# Side-chain edits in a minibinder designed against a HicB family antitoxin

The starting design was a 77-residue helical minibinder that the model could not place on its target with confidence. The target was a bacterial HicB family antitoxin from a type II toxin-antitoxin system. All structures and outcomes here were predicted by computation, and no binding was measured.

Target sequence: MKTIKITIEFWKEGDLVLARCPELDMVGQGDSLEQAKRNLLEVVEIQFEEMKELGTLEEFLLEAGYTSKDEIMESEKEIIGFDKSFVCLENVA

Starting design: NKETIIMMIGIVTELMRIFYKVKKEAIEEIRKEAEDGEDPEEAEELRKAIREEYQEFIEILHELLQELFKMLERLNQ

Computed backbone of the complex, before any changes:
């Protein structure tokens, strides 16, 4: 069974959490981080099953930048980190 | 109107989940009845019809979800 590695980005809009998979351009939403992630993963599974039934799944994944390494498909662009930094506005001028 | 778009994203994703579950349950129920030896060719035709109708609905929901997300991105600029 093939497994695919995806990135999930989270952010908040008010009391709601959004989850996005940038490699696949898919999105989910929930009242918590866990719910948003679960909903996104369900959307991904639903879309993958439809594409498999249509015979278009592998073409879609190739266009999204995925390649096979044994049993795990990974995007050619791998995110290696995130950072938040502070810049003082009074020193920029 | 960001809150409205986010709520609609949630509604569309919930509808996708519901239709997927209903499709899976209907197909499995038909498969179990065919195991009791009635008419396997009719059962396969019915399963195919269910999958085709489901495919039409889910494609519409997917396109709507894509459009809602694009609208949200524009509002966040």
């Amino acid at each position: 069974m093939k497994t695919i590695k995806i990135t999930i980005e989270f952010w908040k809009e008010g009391d709601l959490v959004l989850a996005r998979c940038p490699e696949l351009d898919m999105v989910g939403q929930g009242d918590s981080l866990e719910q948003a992630k679960r909903n996104l993963l369900e959307v991904v599974e639903i879309q993958f099953e439809e594409m498999k039934e249509l015979g278009t799944l592998e073409e879609f994944l190739l266009e999204a930048g995925y390649t096979s390494k044994d049993e795990i498909m990974e995007s050619e662009k791998e995110i290696i980190g995130f950072d938040k930094s502070f810049v003082c506005l009074e020193n920029v001028a | 109107n960001k809150e409205t778009i986010i709520m609609m994203i949630g509604i569309v994703t919930e509808l996708m989940r519901i239709f997927y579950k209903v499709k899976k349950e209907a197909i499995e129920e038909i498969r179990k009845e065919a195991e009791d030896g009635e008419d396997p060719e009719e059962a396969e035709e019915l399963r195919k019809a269910i999958r085709e109708e489901y495919q039409e609905f889910i494609e519409i929901l997917h396109e709507l979800l894509q459009e809602l997300f694009k609208m949200l991105e524009r509002l966040n600029q």

Each mutant was made from the baseline, the best design up to that point, and compared with it. All edits were in the binder.

1. The model estimated that Y20R greatly boosted binding. The binder now took a defined pose, with its R20, on helix 1, forming salt bridges to target E42, E45 and E49 and packing against target I46. A long, positive side chain probably suited this acidic helix face better than neutral tyrosine. This mutant became the baseline.

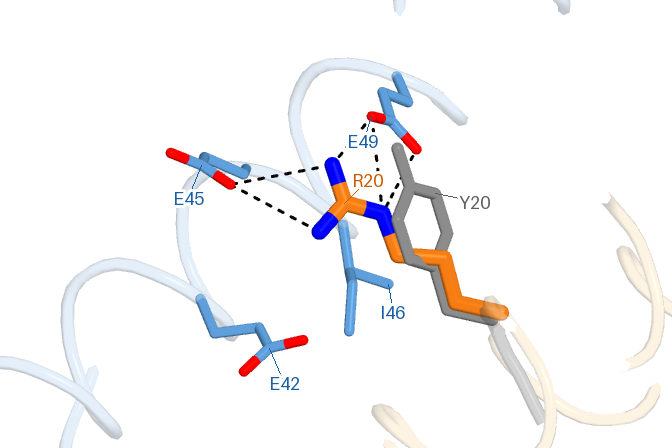
Y20R beside target E42, E45, I46 and E49, with the old side chain in gray, the new one in orange and target residues in blue. Here and below, any dashes link polar atoms that lie close in one sampled model; some don't hold up in repeat predictions, and the text doesn't count them.

2. Against the baseline, L72K was predicted to bind far more weakly. Binder L72, on helix 2, had only grazed target L18, yet with lysine the model no longer settled on a pose. That contact hardly explained the effect, although a charge in hydrophobic surroundings may have been costly.

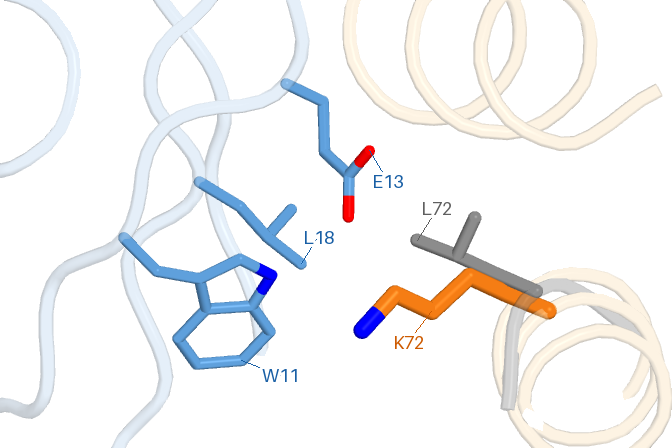
L72K with target W11, E13 and L18.

3. Taken on its own, K2R appeared neutral for predicted binding. Near the start of helix 1, arginine made the same salt bridge to target E13 as lysine, so either positive residue seemed adequate. The baseline kept K2.

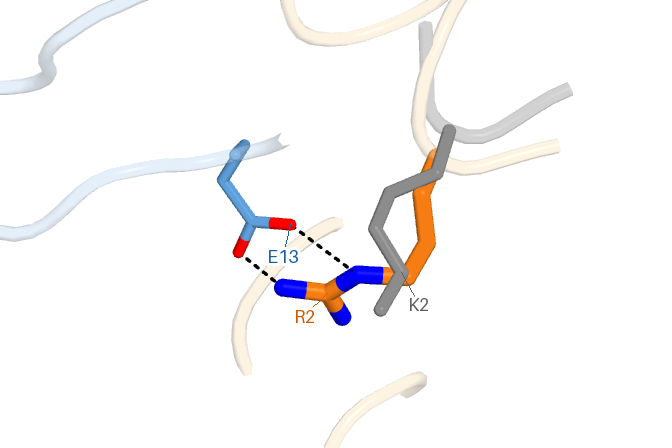
K2R with target E13.

4. With R17H, predicted binding held about steady. Binder R17, on helix 1, had hydrogen-bonded to target N39 and formed a salt bridge with target E42. Histidine gave up both but hydrogen-bonded to E42 and still packed against it, suggesting that a full positive charge was dispensable. The edit was not retained.

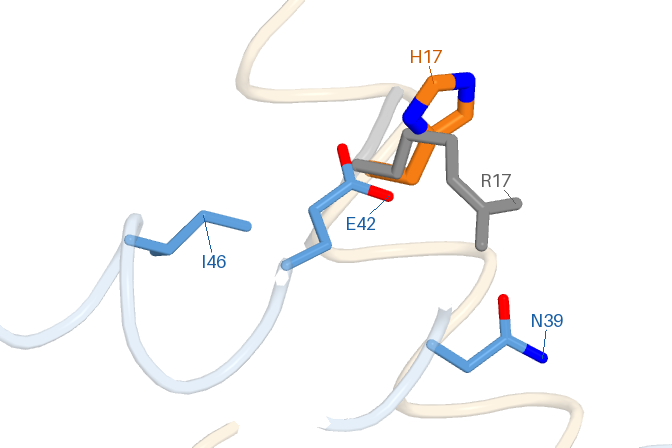
R17H with target N39, E42 and I46.

5. The main point about R17E was that it weakened the modelled interaction. Glutamate lost arginine's contacts with target N39 and E42 and put a negative charge near E42. Binder K2 also lost its salt bridge to target E13. Since histidine had been tolerated, repulsion was the likelier cause.

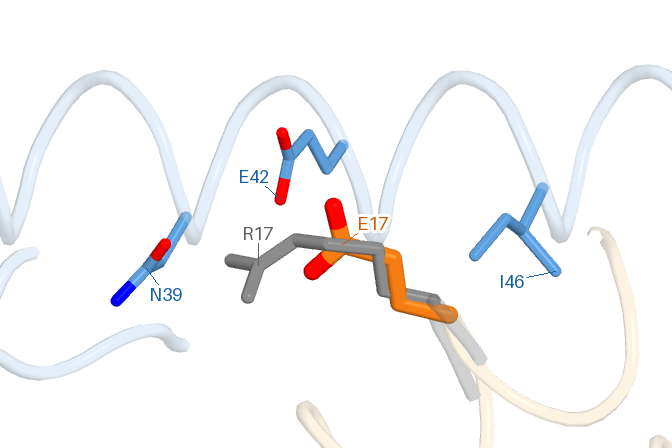
R17E with target N39, E42 and I46.

6. Following L65I, the binder was expected to bind about as tightly as the baseline. Leucine, on helix 2, had packed against target V27 and V43, whereas isoleucine only brushed V27. Binder Q66 gained a hydrogen bond to the target D25 backbone, while the K2 salt bridge and a backbone hydrogen bond from binder I6 to target Q29 disappeared. The baseline kept L65.

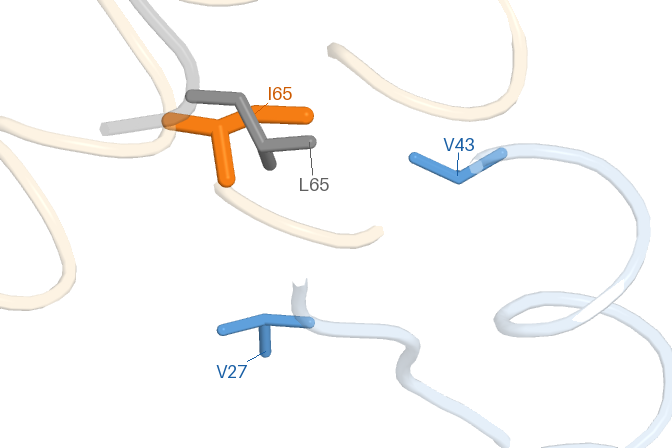
L65I with target V27 and V43.

7. The model estimated that I6Y/Q55R sharply diminished binding. On helix 1, tyrosine kept isoleucine's packing on target E13, L16 and L18 and hydrogen-bonded to E13, but lost contact with target Q29. On helix 2, binder R55 added packing on target E50 to that on L54. The ring may have been too bulky against the target's strands, but neither edit was tested alone.

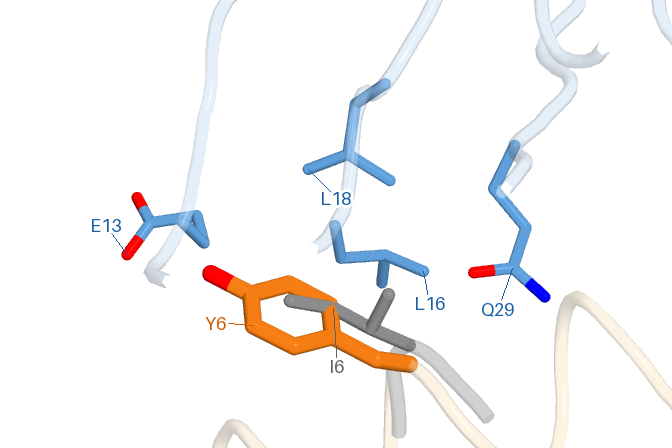
I6Y with target E13, L16, L18 and Q29.

8. Compared with the baseline, R20N/Q66K came out weaker in predicted binding. Asparagine still packed against target I46 and hydrogen-bonded to E49, but the salt bridges to E42, E45 and E49 were gone. Binder K66, like glutamine, had only marginal contact with target D25. Lost charge pairing at position 20 was the more plausible cause.

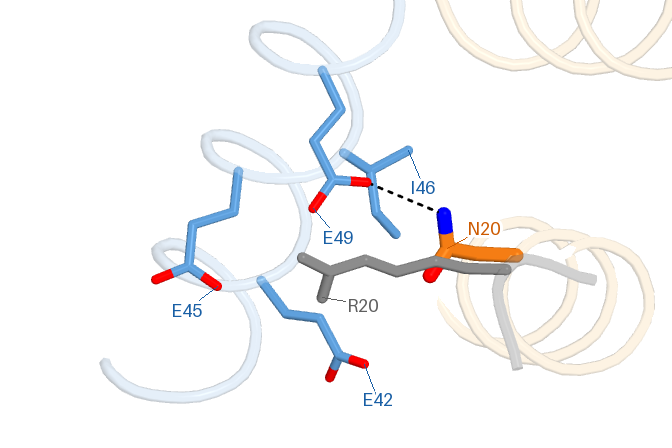
R20N with target E42, E45, I46 and E49.

9. Taken together, Q66M/F69M appeared to leave predicted binding about the same. On helix 2, M66 made no lasting target contact, and M69 kept phenylalanine's packing on target V27 but not on target W11 or R20. New packing by binder M7 on target L16 and binder I9 on target L18 may have compensated. Neither edit was retained.

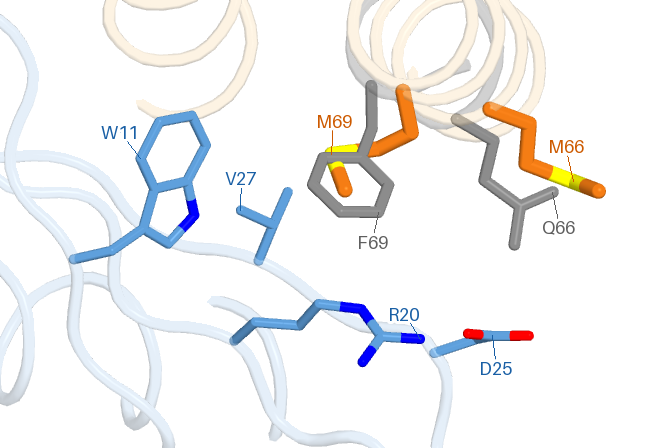
Q66M/F69M with target W11, R20, D25 and V27.

10. With R17K/F69Y, predicted binding improved over the baseline. Binder K17 kept the hydrogen bond to target N39 and the packing on E42, without the salt bridge. Binder Y69 preserved the ring's packing on target W11, R20 and V27 and added a hydrogen bond to that arginine. The hydroxyl offered a plausible explanation, although its effect was not isolated. Both edits were carried forward.

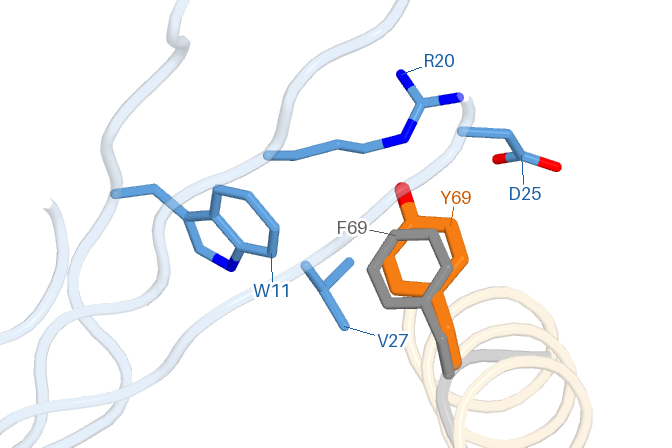
F69Y with target W11, R20, D25 and V27.

11. The notable feature of G10Q/Q55V was a greatly weakened modelled interaction. Binder Q10, on helix 1, packed against target Q29, which glycine had scarcely reached, and the binder I6 backbone lost its hydrogen bond to Q29. Binder V55 extended its packing from target L54 to E50 and E53. The added contacts did not explain the loss, though position 10 may have had little room for a side chain.

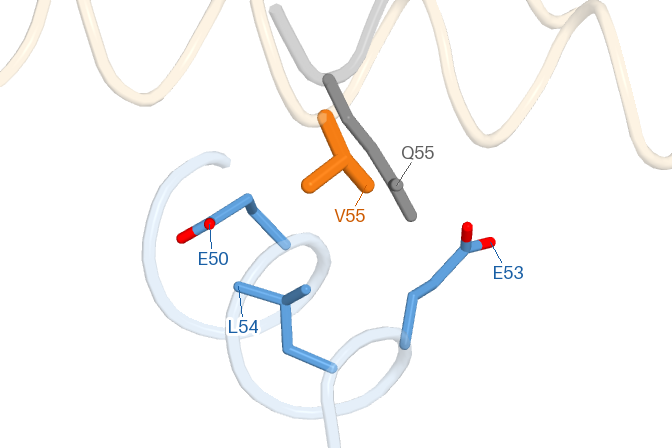
Q55V with target E50, E53 and L54.

12. Following K17R/R20T/Y69R/N76Y, the binder was expected to bind far less tightly. Binder T20 kept only the packing on target I46, losing the salt bridges to the acidic helix. Binder R69 paired with target D25, but left W11 and sat near the like charge of target R20. Binder R17 regained its salt bridge to target E42, and binder Y76 packed against and hydrogen-bonded to target W11 and E13. These gains apparently could not offset the changes at positions 20 and 69.

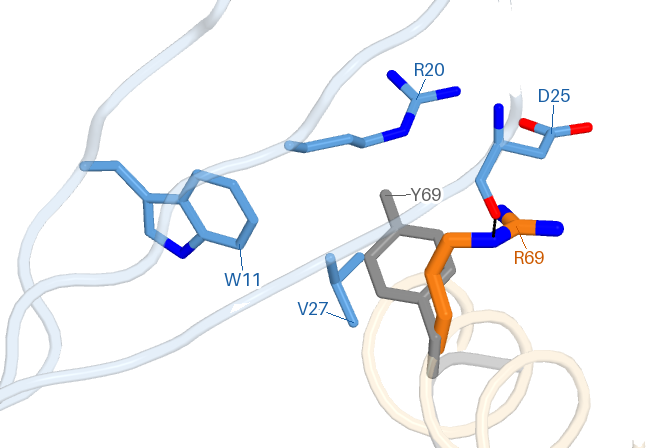
Y69R with target W11, R20, D25 and V27.

13. The model estimated that K17R/Y69I diminished binding. Binder I69 packed only on target V27, losing tyrosine's contacts with target W11 and R20. Binder R17 packed on target E42 but missed N39, and binder R20 lost its salt bridge to E42. Because methionine at position 69 had been tolerated earlier, loss of the ring was probably not the whole explanation.

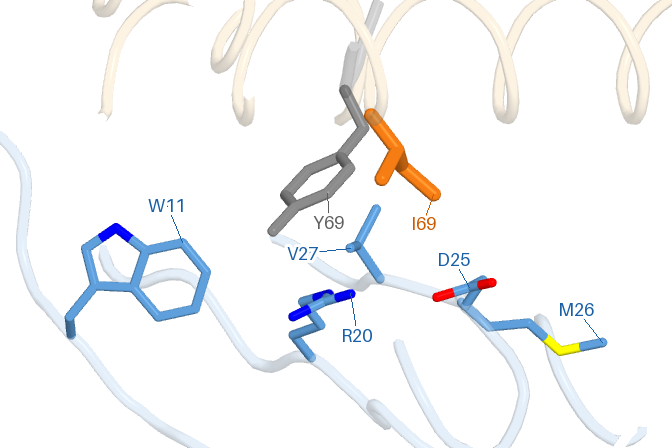
Y69I with target W11, R20, D25, M26 and V27.

14. Against the baseline, E59R/L61A was predicted to bind more strongly. Neither helix 2 position made a persistent target contact before or after, so any effect was presumably indirect. Binder M7 and I9 gained packing on target L16 and L18, binder I6 lost its packing on L18 and its hydrogen bond to Q29, and binder K2 went from a salt bridge to packing on target E13. A more positive charge may also have suited the acidic target. Both edits were carried forward.

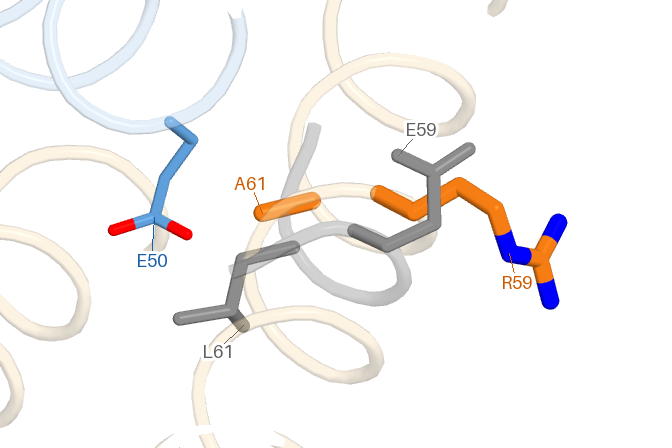
E59R/L61A with target E50.

15. Taken together, E14D/K17E appeared to disfavor predicted binding strongly. On helix 1, the shorter D14 lost glutamate's faint contact with target N39. Binder E17 still packed on target E42, but brought a like charge close to it and lost the hydrogen bond to N39. As with R17E, repulsion probably contributed.

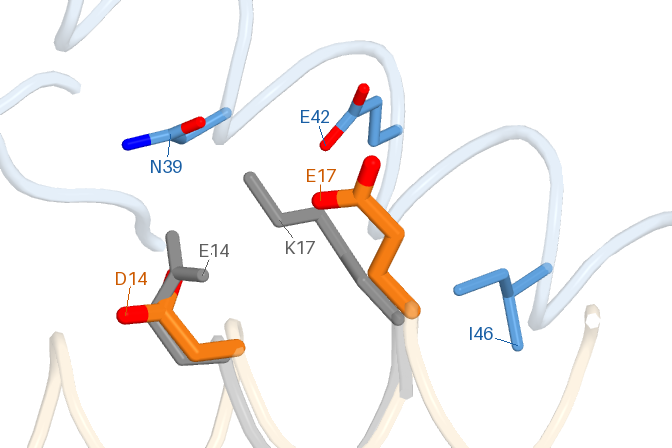
E14D/K17E with target N39, E42 and I46.

16. With E3Y/I6A/M7K/K70R, predicted binding improved over the baseline. Binder E3 had packed only on target L16, whereas Y3 also covered E13 and G14 and hydrogen-bonded to D15. Binder A6 packed on target E13 and L18, giving up L16 and Q29, and K7 kept methionine's contact with L16. Binder R70 formed a salt bridge to target D25 that lysine had not, despite lying near target R20. Binder I9 and M16 also reached target G28 and V43, respectively, suggesting closer seating of helix 1. No single edit could be credited, and all four were carried forward.

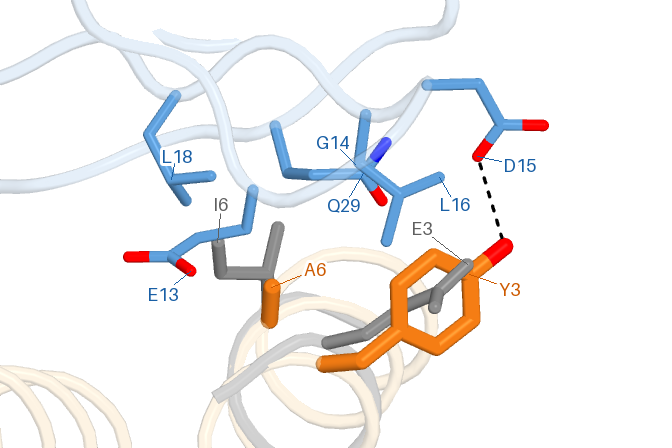
E3Y/I6A with target E13, G14, D15, L16, L18 and Q29.

17. The point to note about K24R/Q55R was that it left the modelled interaction essentially unchanged. In place of glancing contacts, binder R24 formed a salt bridge with target E49, and binder R55 formed one with target E53 and packed on L54. Such pairs may add little at an interface edge, where water competes for the charges. Neither edit was retained.

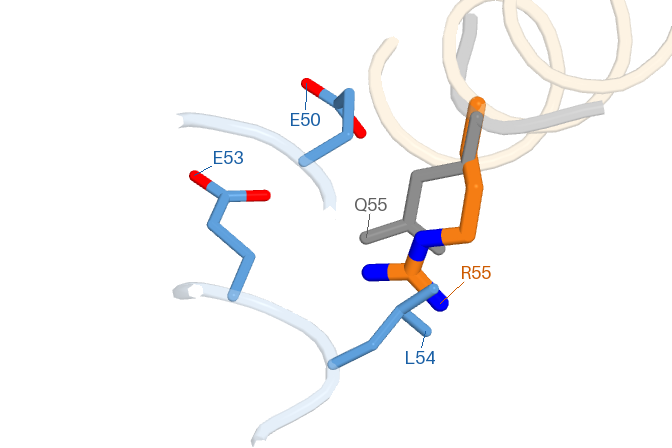
Q55R with target E50, E53 and L54.

18. Following Y3R/Q55R, the binder was expected to bind about as tightly as the baseline. Binder R3 traded tyrosine's hydrogen bond to target D15 for a salt bridge and kept the packing on L16, but left E13 and G14. Binder R55 packed on target L54. Charge pairing may have balanced the smaller contact surface, and the baseline was unchanged.

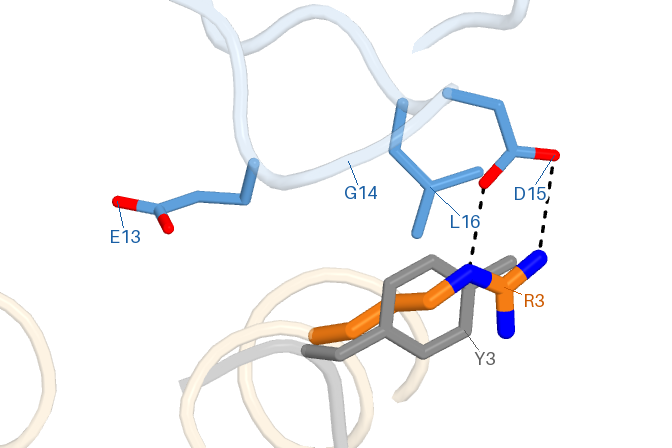
Y3R with target E13, G14, D15 and L16.

19. The model estimated that I9L/H62N diminished binding. Binder I9 had packed across target L18, V27, G28 and Q29, whereas leucine only skimmed L18 and V27. Binder N62 kept histidine's packing on target Q47 and added a hydrogen bond, but binder M16, L65 and Q66 lost contacts with target V43, V27 and D25, respectively. Isoleucine's branching near the backbone may have fitted the strands better, although the edits were not separated.

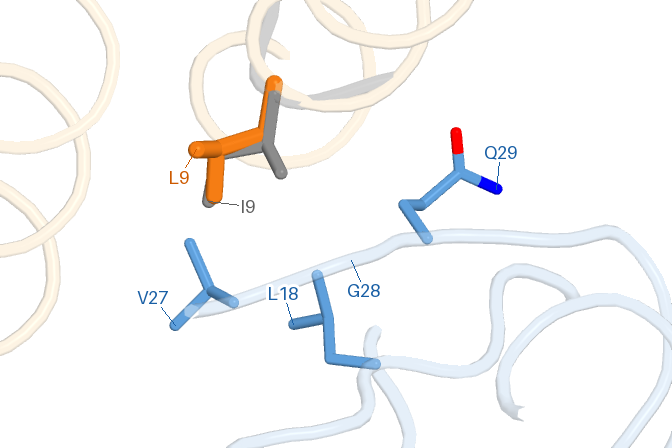
I9L with target L18, V27, G28 and Q29.

The best design was mutant 16, which carried E3Y/I6A/M7K/R17K/Y20R/E59R/L61A/F69Y/K70R. It had a confident modelled interface and was predicted to bind far better than the starting design.

Final design: NKYTIAKMIGIVTELMKIFRKVKKEAIEEIRKEAEDGEDPEEAEELRKAIREEYQEFIRIAHELLQELYRMLERLNQ

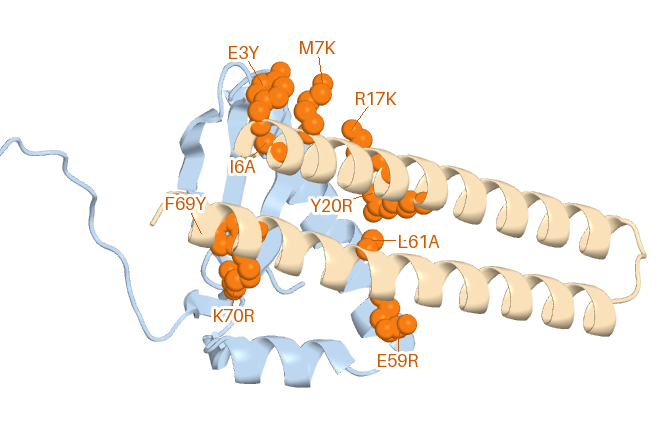
The whole final complex, with the target in pale blue, the binder in pale orange and side chains that differ from the start as orange spheres.

For this target, the predictions most clearly favored arginine at binder position 20, facing target E42, E45 and E49. Next to it, position 17 accepted lysine, arginine or histidine near target N39 and E42. Binder I9 and L65 supplied hydrophobic packing on the strands around target V27, while binder T13, M16, Y54, I58 and H62 covered the target helix from V43 to E50.

Combined edits pointed to a small residue at binder position 6, tyrosine or arginine at position 3 beside target D15, tyrosine at 69 against target W11, R20 and V27, and arginine at 70 near target D25. The predictions disfavored glutamate at binder position 17 and lysine at 72. They also disfavored mutants with a short polar residue at 20, added bulk at 6 or 10, leucine at 9, or arginine or isoleucine at 69, although those edits were never isolated. Extra salt bridges from positions 24 and 55 brought no predicted gain.